# A nanobody on the helical surface of an anti-sigma factor antagonist

The surface covered by this nanobody was a largely helical patch of an anti-sigma factor antagonist from Bacillota, where two leucines and a tryptophan lay among charged side chains, most of them basic. All structures and binding outcomes described here were computed, and none was measured in an experiment.

Target sequence: MGVRLILREGVLTAVLSGEIDHHSAREIRGEIDETASRVKPKKIIFDFSAVQFMDSSGIGLIMGRCKLMQLWGGTVEIVRLPRKIEKIVSLAGLNQLCVIKGDNEFEAG

Starting nanobody: QLQLVESGGGLVQAGGSMRLSCAASRNFATDPVGWHRQAPGKQRELVAKIKGRSTDYADSVKGRFTISRDNTKNTVYLQMNSLKVEDTAVYYCAAFNYNGTDLYWGQGTQVTVSS

Predicted structure:
Amino acid sequence: MGVRLILREGVLTAVLSGEIDHHSAREIRGEIDETASRVKPKKIIFDFSAVQFMDSSGIGLIMGRCKLMQLWGGTVEIVRLPRKIEKIVSLAGLNQLCVIKGDNEFEAG
Amino acid sequence: QLQLVESGGGLVQAGGSMRLSCAASRNFATDPVGWHRQAPGKQRELVAKIKGRSTDYADSVKGRFTISRDNTKNTVYLQMNSLKVEDTAVYYCAAFNYNGTDLYWGQGTQVTVSS
């Protein structure tokens, strides 16, 4: 469980792992927000490749960062979304707030 | 529900000063707040932001604009000095509500800088 943060050329990538529930979402939010306040990225990327489970707390974490980046003039992308997480992300309407990229985008690059 | 009301806009001569206010309907002392502006034919851009004691500014306004917060009045200010014609825009206040995970916008206030 957790998050690994990677900063490269103004892009902050949050590599999420494990189960995202009320407890872990609060910790992940804190790490992302503290780092983003300091480095002021133009884009945040949420990488879901190692996420096994996510509830409404995880949706709130992502939604909140989409709105916060909108406030600060930046953008949010969601990448490498596992199939079993795709439905909850779609039902929550995250595809209307931020860019969701498919599994194959890293193969092209 | 958070409501934001901007005020203080109007007409000012180049080189002049103006202070915008963004009053909130409830305590937002810990909420991130930003001032954005949108000039005719251009996209909305962030001008200044404040979270807690941390502030930051767009390069185009650094040294001329100051964002500040008065928590006793639930108000965030944008002090604009040395105004230029290119500062003409509708200025919007926005705040992020951590508890509701939502972003709230005011309706905007027009600032017009004449030469």

Residues are numbered sequentially along each chain, without an antibody numbering scheme. At the start, the target's Leu68, Leu71 and Trp72 were covered by the binder's Pro32 in CDR1, His36 and Leu46 in the framework, Lys49 and Lys51 in CDR2, and Phe96 and Leu103 in CDR3. Salt bridges joined binder Asp56 to target Lys40 and binder Asp102 to target Lys67, while binder Tyr98 hydrogen-bonded to target Asp33. Each variant was made from the best design so far, called the baseline, and compared with it.

## Small residues beside the target's Leu71

The substitution A94M lengthened a CDR3 alanine that only grazed the target's Leu71. The variant was a poorer predicted binder and was set aside. It could not be placed reliably on the target, so crowding by the longer methionine is only a possible explanation.

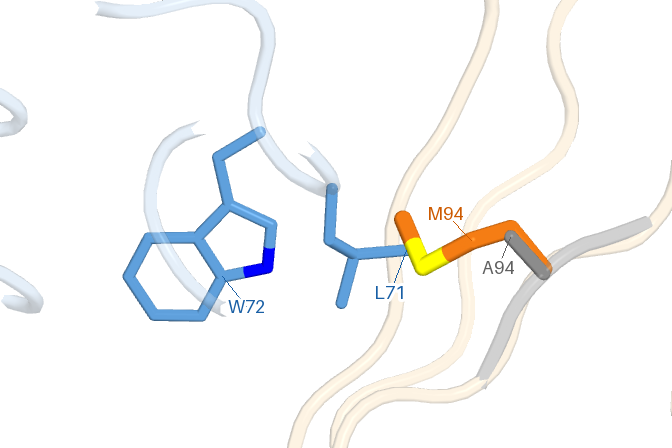
A94M laid onto the baseline pose near target Leu71 and Trp72, with the old side chain in gray, the new one in orange and target residues in blue. Only one of the repeated predictions is pictured each time, with dashes for its possible hydrogen bonds; the description keeps to bonds found in a majority of the models.

In CDR1, G34D replaced a glycine that also lay at the edge of contact with target Leu71. This was predicted to destabilize the complex, and glycine stayed. No dependable binding geometry emerged; a carboxylate may have been costly to strip of water beside a leucine.

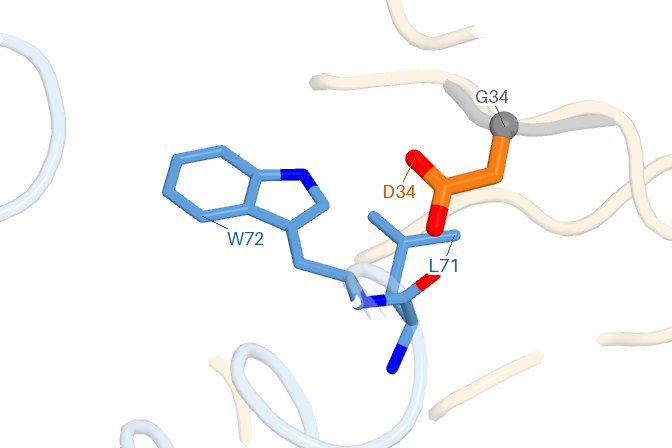
G34D overlaid on the baseline pose, with target Leu71 and Trp72.

## CDR3 near the target's helical glycines

T101D put an acid in place of a CDR3 threonine that brushed the target's Gly60, Gly64 and Lys67. The result was a better predicted binder, which became the baseline. Asp101 formed salt bridges with target Arg29 and Arg65, and this charge pairing probably outweighed the loss of packing between binder Pro32 and target Leu68.

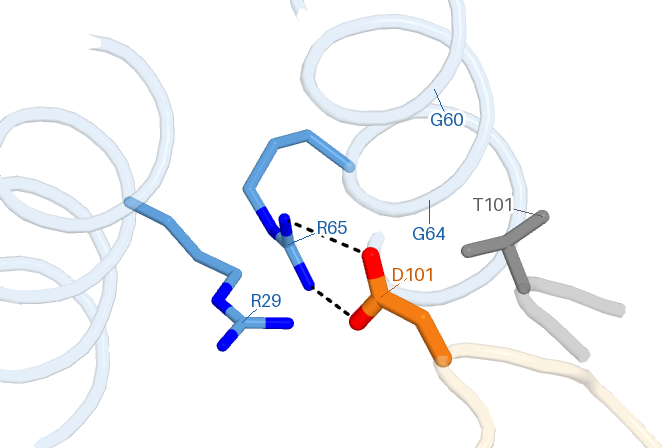
T101D with target Arg29, Gly60, Gly64 and Arg65.

## The CDR1 edge

Binder Pro32, now resting against target Leu71, was exchanged for glutamate in P32E. The substitution was predicted to destabilize the complex greatly and was not kept. With no reliable placement of the nanobody, there were no contacts to explain the loss.

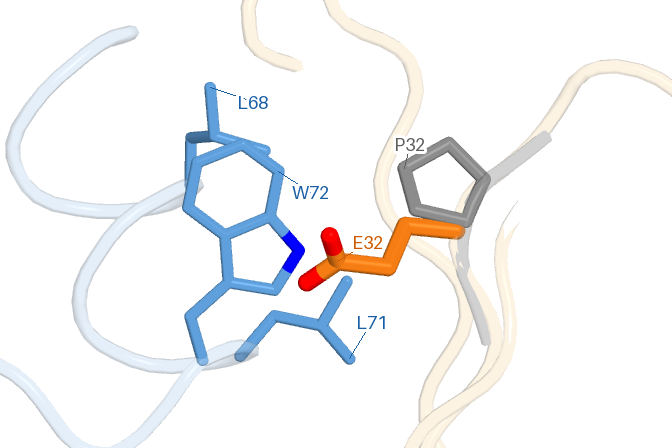
P32E laid onto the baseline pose, with target Leu68, Leu71 and Trp72.

V33D altered the binder's neighboring valine, which made only marginal contact with target Leu71. A far poorer predicted binder resulted, with no well-defined position on the target. The valine, which was retained, may have mattered more for supporting its own loop than for direct contact.

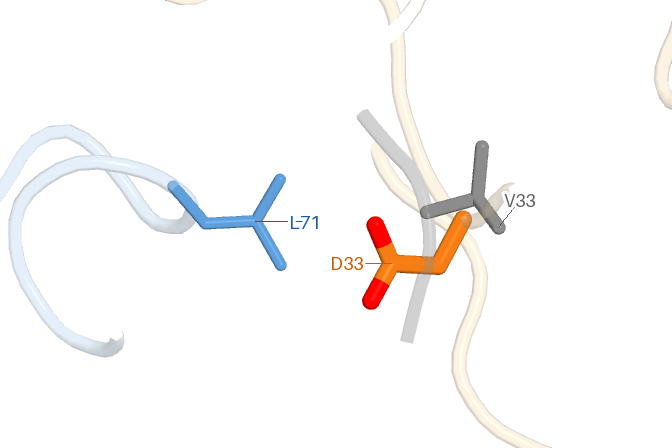
V33D overlaid on the baseline pose beside target Leu71.

## CDR3 along the target's Lys67, Gln70 and Leu71

D101H/L103Q changed both the aspartate paired with target Arg29 and Arg65 and a leucine lying against target Lys67, Gln70 and Leu71. Together they were predicted to destabilize the complex severely. No trustworthy arrangement was found, and this variant alone could not apportion the loss between charge and nonpolar surface.

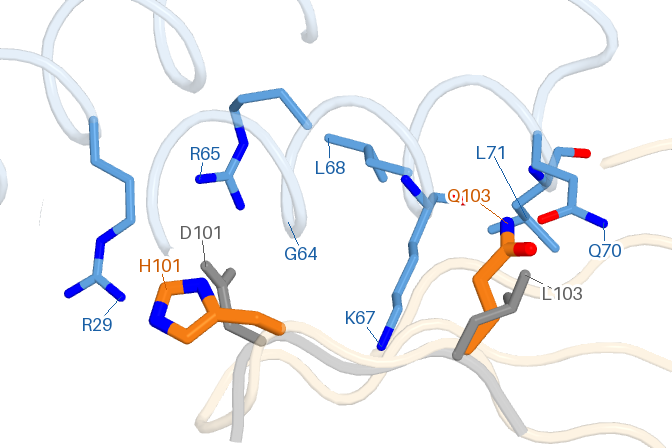
D101H/L103Q on the baseline pose, with target residues including Arg29, Arg65, Lys67, Gln70 and Leu71.

A94W/L103F placed aromatic rings at binder Ala94, which scarcely reached target Leu71, and at Leu103, which covered target Lys67, Gln70 and Leu71. This variant was a much poorer predicted binder, and its placement was uncertain. Two larger side chains near the same leucine may have overfilled the space, although neither could be blamed individually.

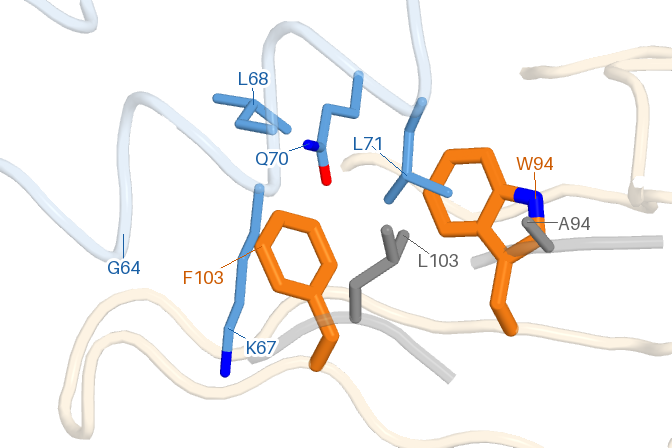
A94W/L103F with target Gly64, Lys67, Leu68, Gln70 and Leu71.

L103Q on its own changed the leucine on target Lys67, Gln70 and Leu71 while leaving binder Asp101 intact. It was predicted to destabilize the complex strongly, leaving no credible binding geometry. Glutamine is close to leucine in size, so the loss of hydrophobic character was the likely cause.

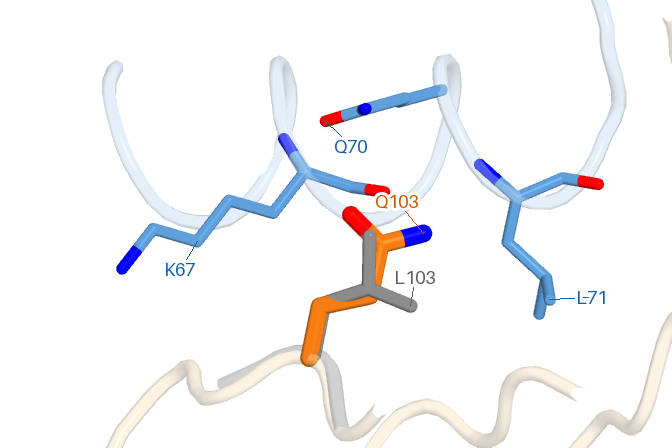
L103Q laid onto the baseline pose, with target Lys67, Gln70 and Leu71.

L103Y offered the same three target residues a tyrosine in place of the leucine. The variant was a far poorer predicted binder and could not be positioned with confidence. Taken with the glutamine result, this suggested that the site suited a moderately sized aliphatic group. The baseline still carried only T101D.

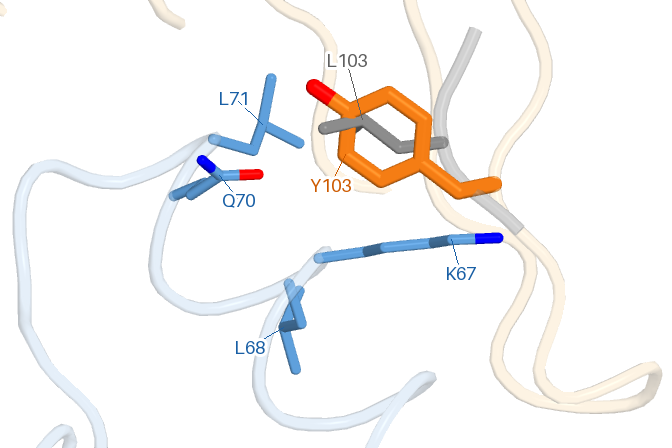
L103Y with target Lys67, Leu68, Gln70 and Leu71.

## CDR1 and CDR3 around the target's Leu68 and Trp72

P32E/N99D replaced the CDR1 proline on target Leu71 together with a CDR3 asparagine that had no persistent target contact. The pair was predicted to stabilize the complex greatly, and both substitutions entered the baseline. Glu32 lay against target Leu71 and Trp72 and hydrogen-bonded to the tryptophan, whereas Asp99 found no lasting partner. Binder Phe96 lost contact with target Gly64, and binder Asp102 lost its salt bridge to target Lys67.

Since P32E alone had fared badly, Asp99 evidently mattered when Glu32 was present, though the contacts did not show why. It may have altered the shape of CDR3 or the attraction to a basic surface. N99D was not examined alone.

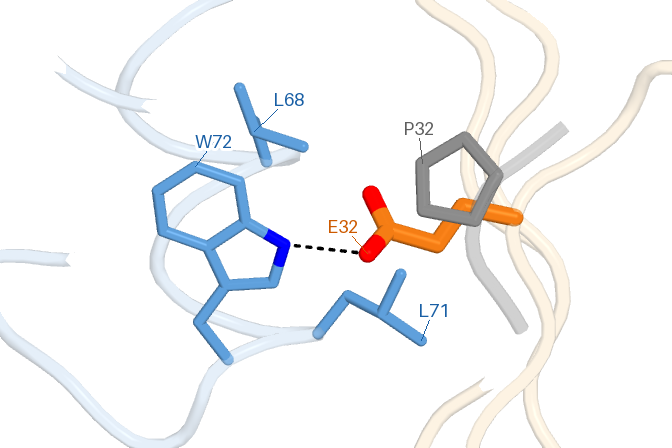
P32E with target Leu68, Leu71 and Trp72.

F96T removed a CDR3 ring that spanned the target's Lys67, Leu68 and Leu71. The outcome was a much poorer predicted binder with no settled place on the target. Threonine was probably too short and polar to cover both leucines and the lysine's hydrocarbon stem.

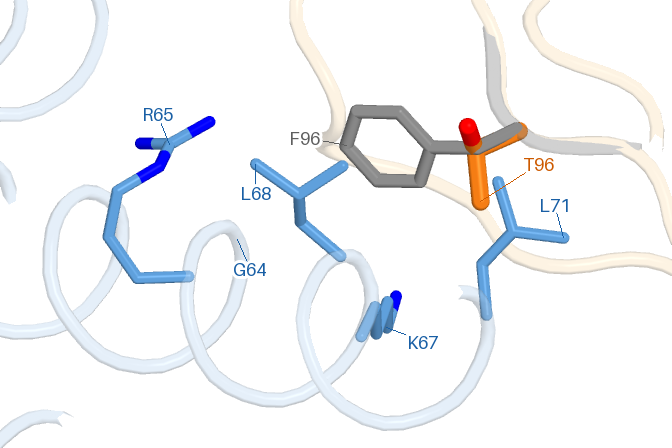
F96T overlaid on the baseline pose, with target Gly64, Arg65, Lys67, Leu68 and Leu71.

Y98F deleted the hydroxyl of a CDR3 tyrosine that leaned on target Leu68 and made a backbone hydrogen bond to target Arg29. The change was predicted to destabilize the complex greatly. The nanobody adopted a different pose, with Phe98 against target Lys67 and Leu68. The hydroxyl may have helped to orient the loop, but the baseline contacts gave it no clear role.

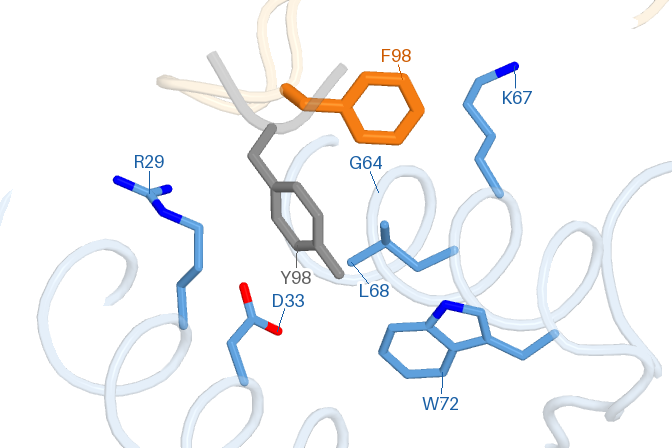
Y98F with target Arg29, Asp33, Gly64, Lys67, Leu68 and Trp72.

E32D shortened the glutamate that touched target Leu71 and Trp72 and hydrogen-bonded to the latter. Predicted binding was essentially unchanged, and Glu32 remained in the baseline. Asp32 kept the hydrogen bond but gave up the packing. New contacts from the binder's Lys51, Phe96 and Tyr98 to the target's Ser37, Gly64 and Asp33, respectively, may have compensated.

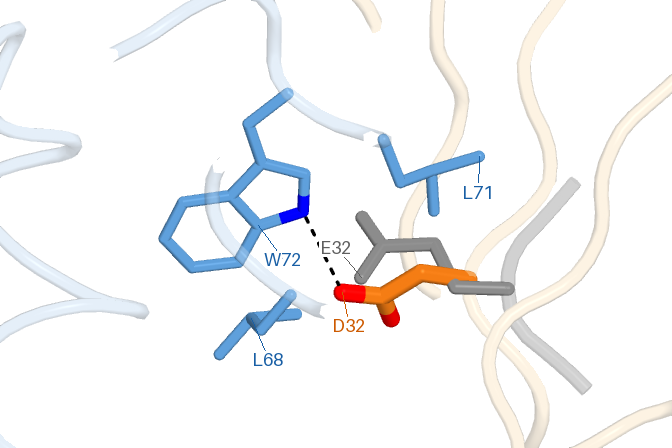
E32D with target Leu68, Leu71 and Trp72.

F96D introduced a carboxylate where the phenylalanine met target Lys67, Leu68 and Leu71. This made a far poorer predicted binder, without a reliable bound structure. As with threonine, lost nonpolar coverage was the plausible cause, and any attraction to the lysine apparently fell short of replacing it.

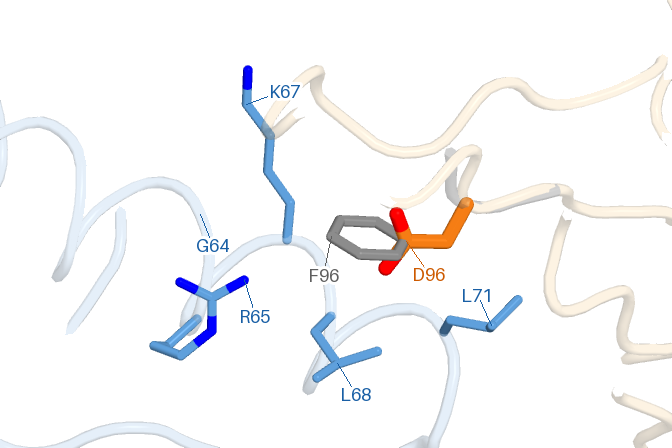
F96D laid onto the baseline pose, with target Gly64, Arg65, Lys67, Leu68 and Leu71.

## The target's rim from Arg29 to Lys40

K51L/Y98H altered a CDR2 lysine that just reached target Ser37, along with the tyrosine that contacted target Arg29 and Leu68. The combination was predicted to destabilize the complex severely. Its binding geometry was unresolved; histidine may have covered the leucine less well, but the two effects could not be separated.

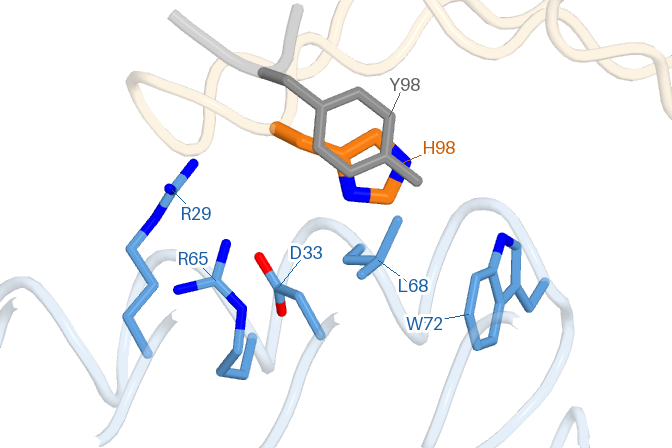
Y98H on the baseline pose, with target Arg29, Asp33, Arg65, Leu68 and Trp72.

D56L/Y98N changed that same tyrosine and the CDR2 aspartate that rested against target Lys40. The variant was a much poorer predicted binder and had no dependable placement. Losing the aromatic ring, the acid beside the lysine, or both could have been responsible.

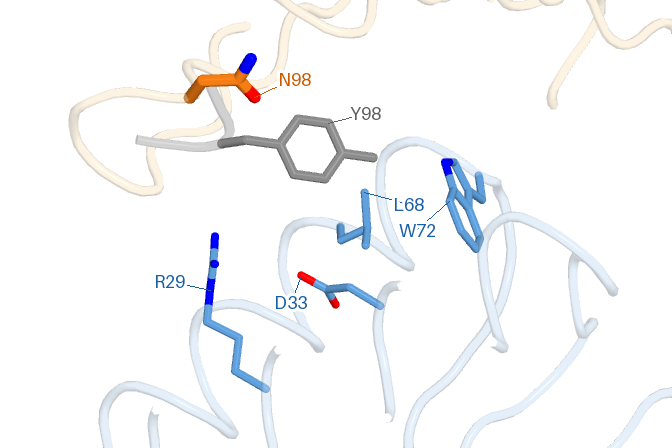
Y98N overlaid on the baseline pose, with target Arg29, Asp33, Leu68 and Trp72.

In D56W, only the aspartate against target Lys40 was replaced. Tryptophan was predicted to destabilize the complex greatly, although it still touched the lysine. Contact alone thus seemed insufficient, and a small acid probably suited this positively charged spot better than a bulky ring.

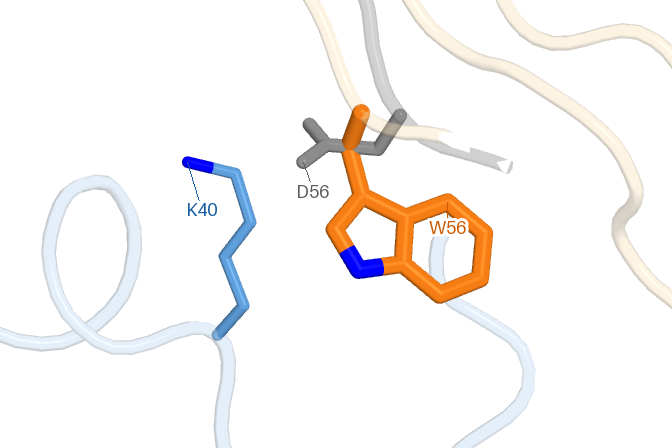
D56W beside target Lys40.

## The target's arginine pair and tryptophan

D101W replaced the aspartate that bridged target Arg29 and Arg65 and sat against target Gly64. The variant was a far poorer predicted binder. Trp101 lay on the target's Gly64 and Arg65 and made a backbone hydrogen bond to its Lys67, with which binder Asp102 regained a salt bridge. These gains apparently did not repay the loss of both arginine salt bridges.

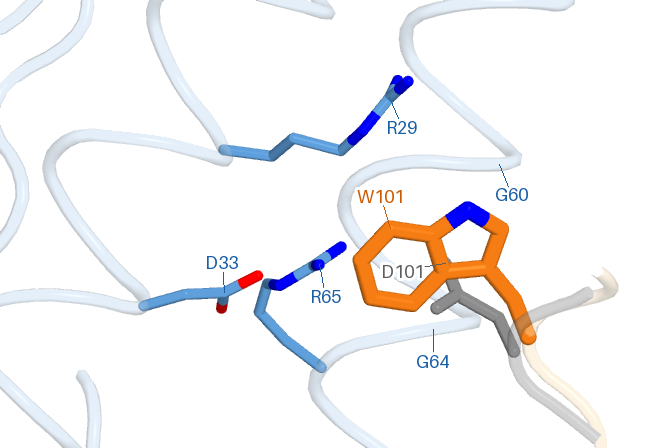
D101W with target Arg29, Asp33, Gly60, Gly64 and Arg65.

E32V put a branched hydrocarbon in place of the glutamate that contacted target Leu71 and hydrogen-bonded to target Trp72. It was predicted to destabilize the complex strongly. Val32 touched only the leucine, while binder Lys51 gained a hydrogen bond to target Ser37, and binder Ala94 and Phe96 gained packing against target Leu71 and Gly64, respectively. Because aspartate had been tolerated, the bond to Trp72 or the negative charge probably mattered here, at least with binder Asp99 present.

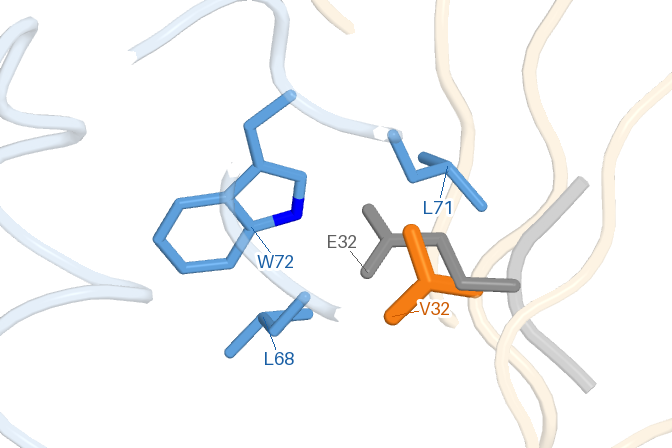
E32V with target Leu68, Leu71 and Trp72.

## The interface as a whole

The best design overall was P32E/N99D/T101D, a far better predicted binder than the starting nanobody, with a confidently modelled interface.

Final sequence: QLQLVESGGGLVQAGGSMRLSCAASRNFATDEVGWHRQAPGKQRELVAKIKGRSTDYADSVKGRFTISRDNTKNTVYLQMNSLKVEDTAVYYCAAFNYDGDDLYWGQGTQVTVSS

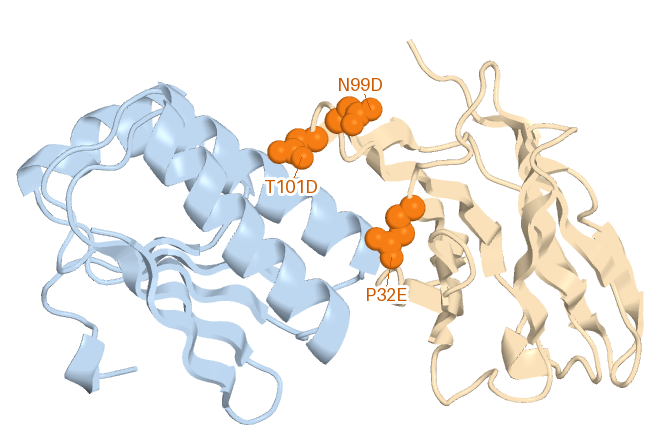
The whole final complex, with the target in pale blue, the binder in pale orange and the side chains that differ from the start as orange spheres.

The predictions favored a binder with a nonpolar center and acidic edges. At the center, the binder's aromatic Phe96 and aliphatic Leu103 covered the target helix from Lys67 to Leu71, and its Tyr98 reached both Leu68 and Arg29 of the target. Binder His36 on target Leu71, and binder Leu46 and Lys49 on target Trp72, completed the cover but were never varied. At the edges, the preferred binder residues were Asp101 for target Arg29 and Arg65, Asp56 for target Lys40, and glutamate or aspartate at position 32 for target Trp72, accompanied by Asp99 in CDR3.

The predictions disfavored small polar residues at binder position 96, glutamine or tyrosine at 103, removal of the Tyr98 hydroxyl, added bulk at 94, and hydrophobic replacements for the contacting acids. Negative charge was not favored everywhere: aspartate at binder positions 33, 34 or 96, all close to the target's Leu71, gave poorer predicted binders, as did Glu32 without Asp99.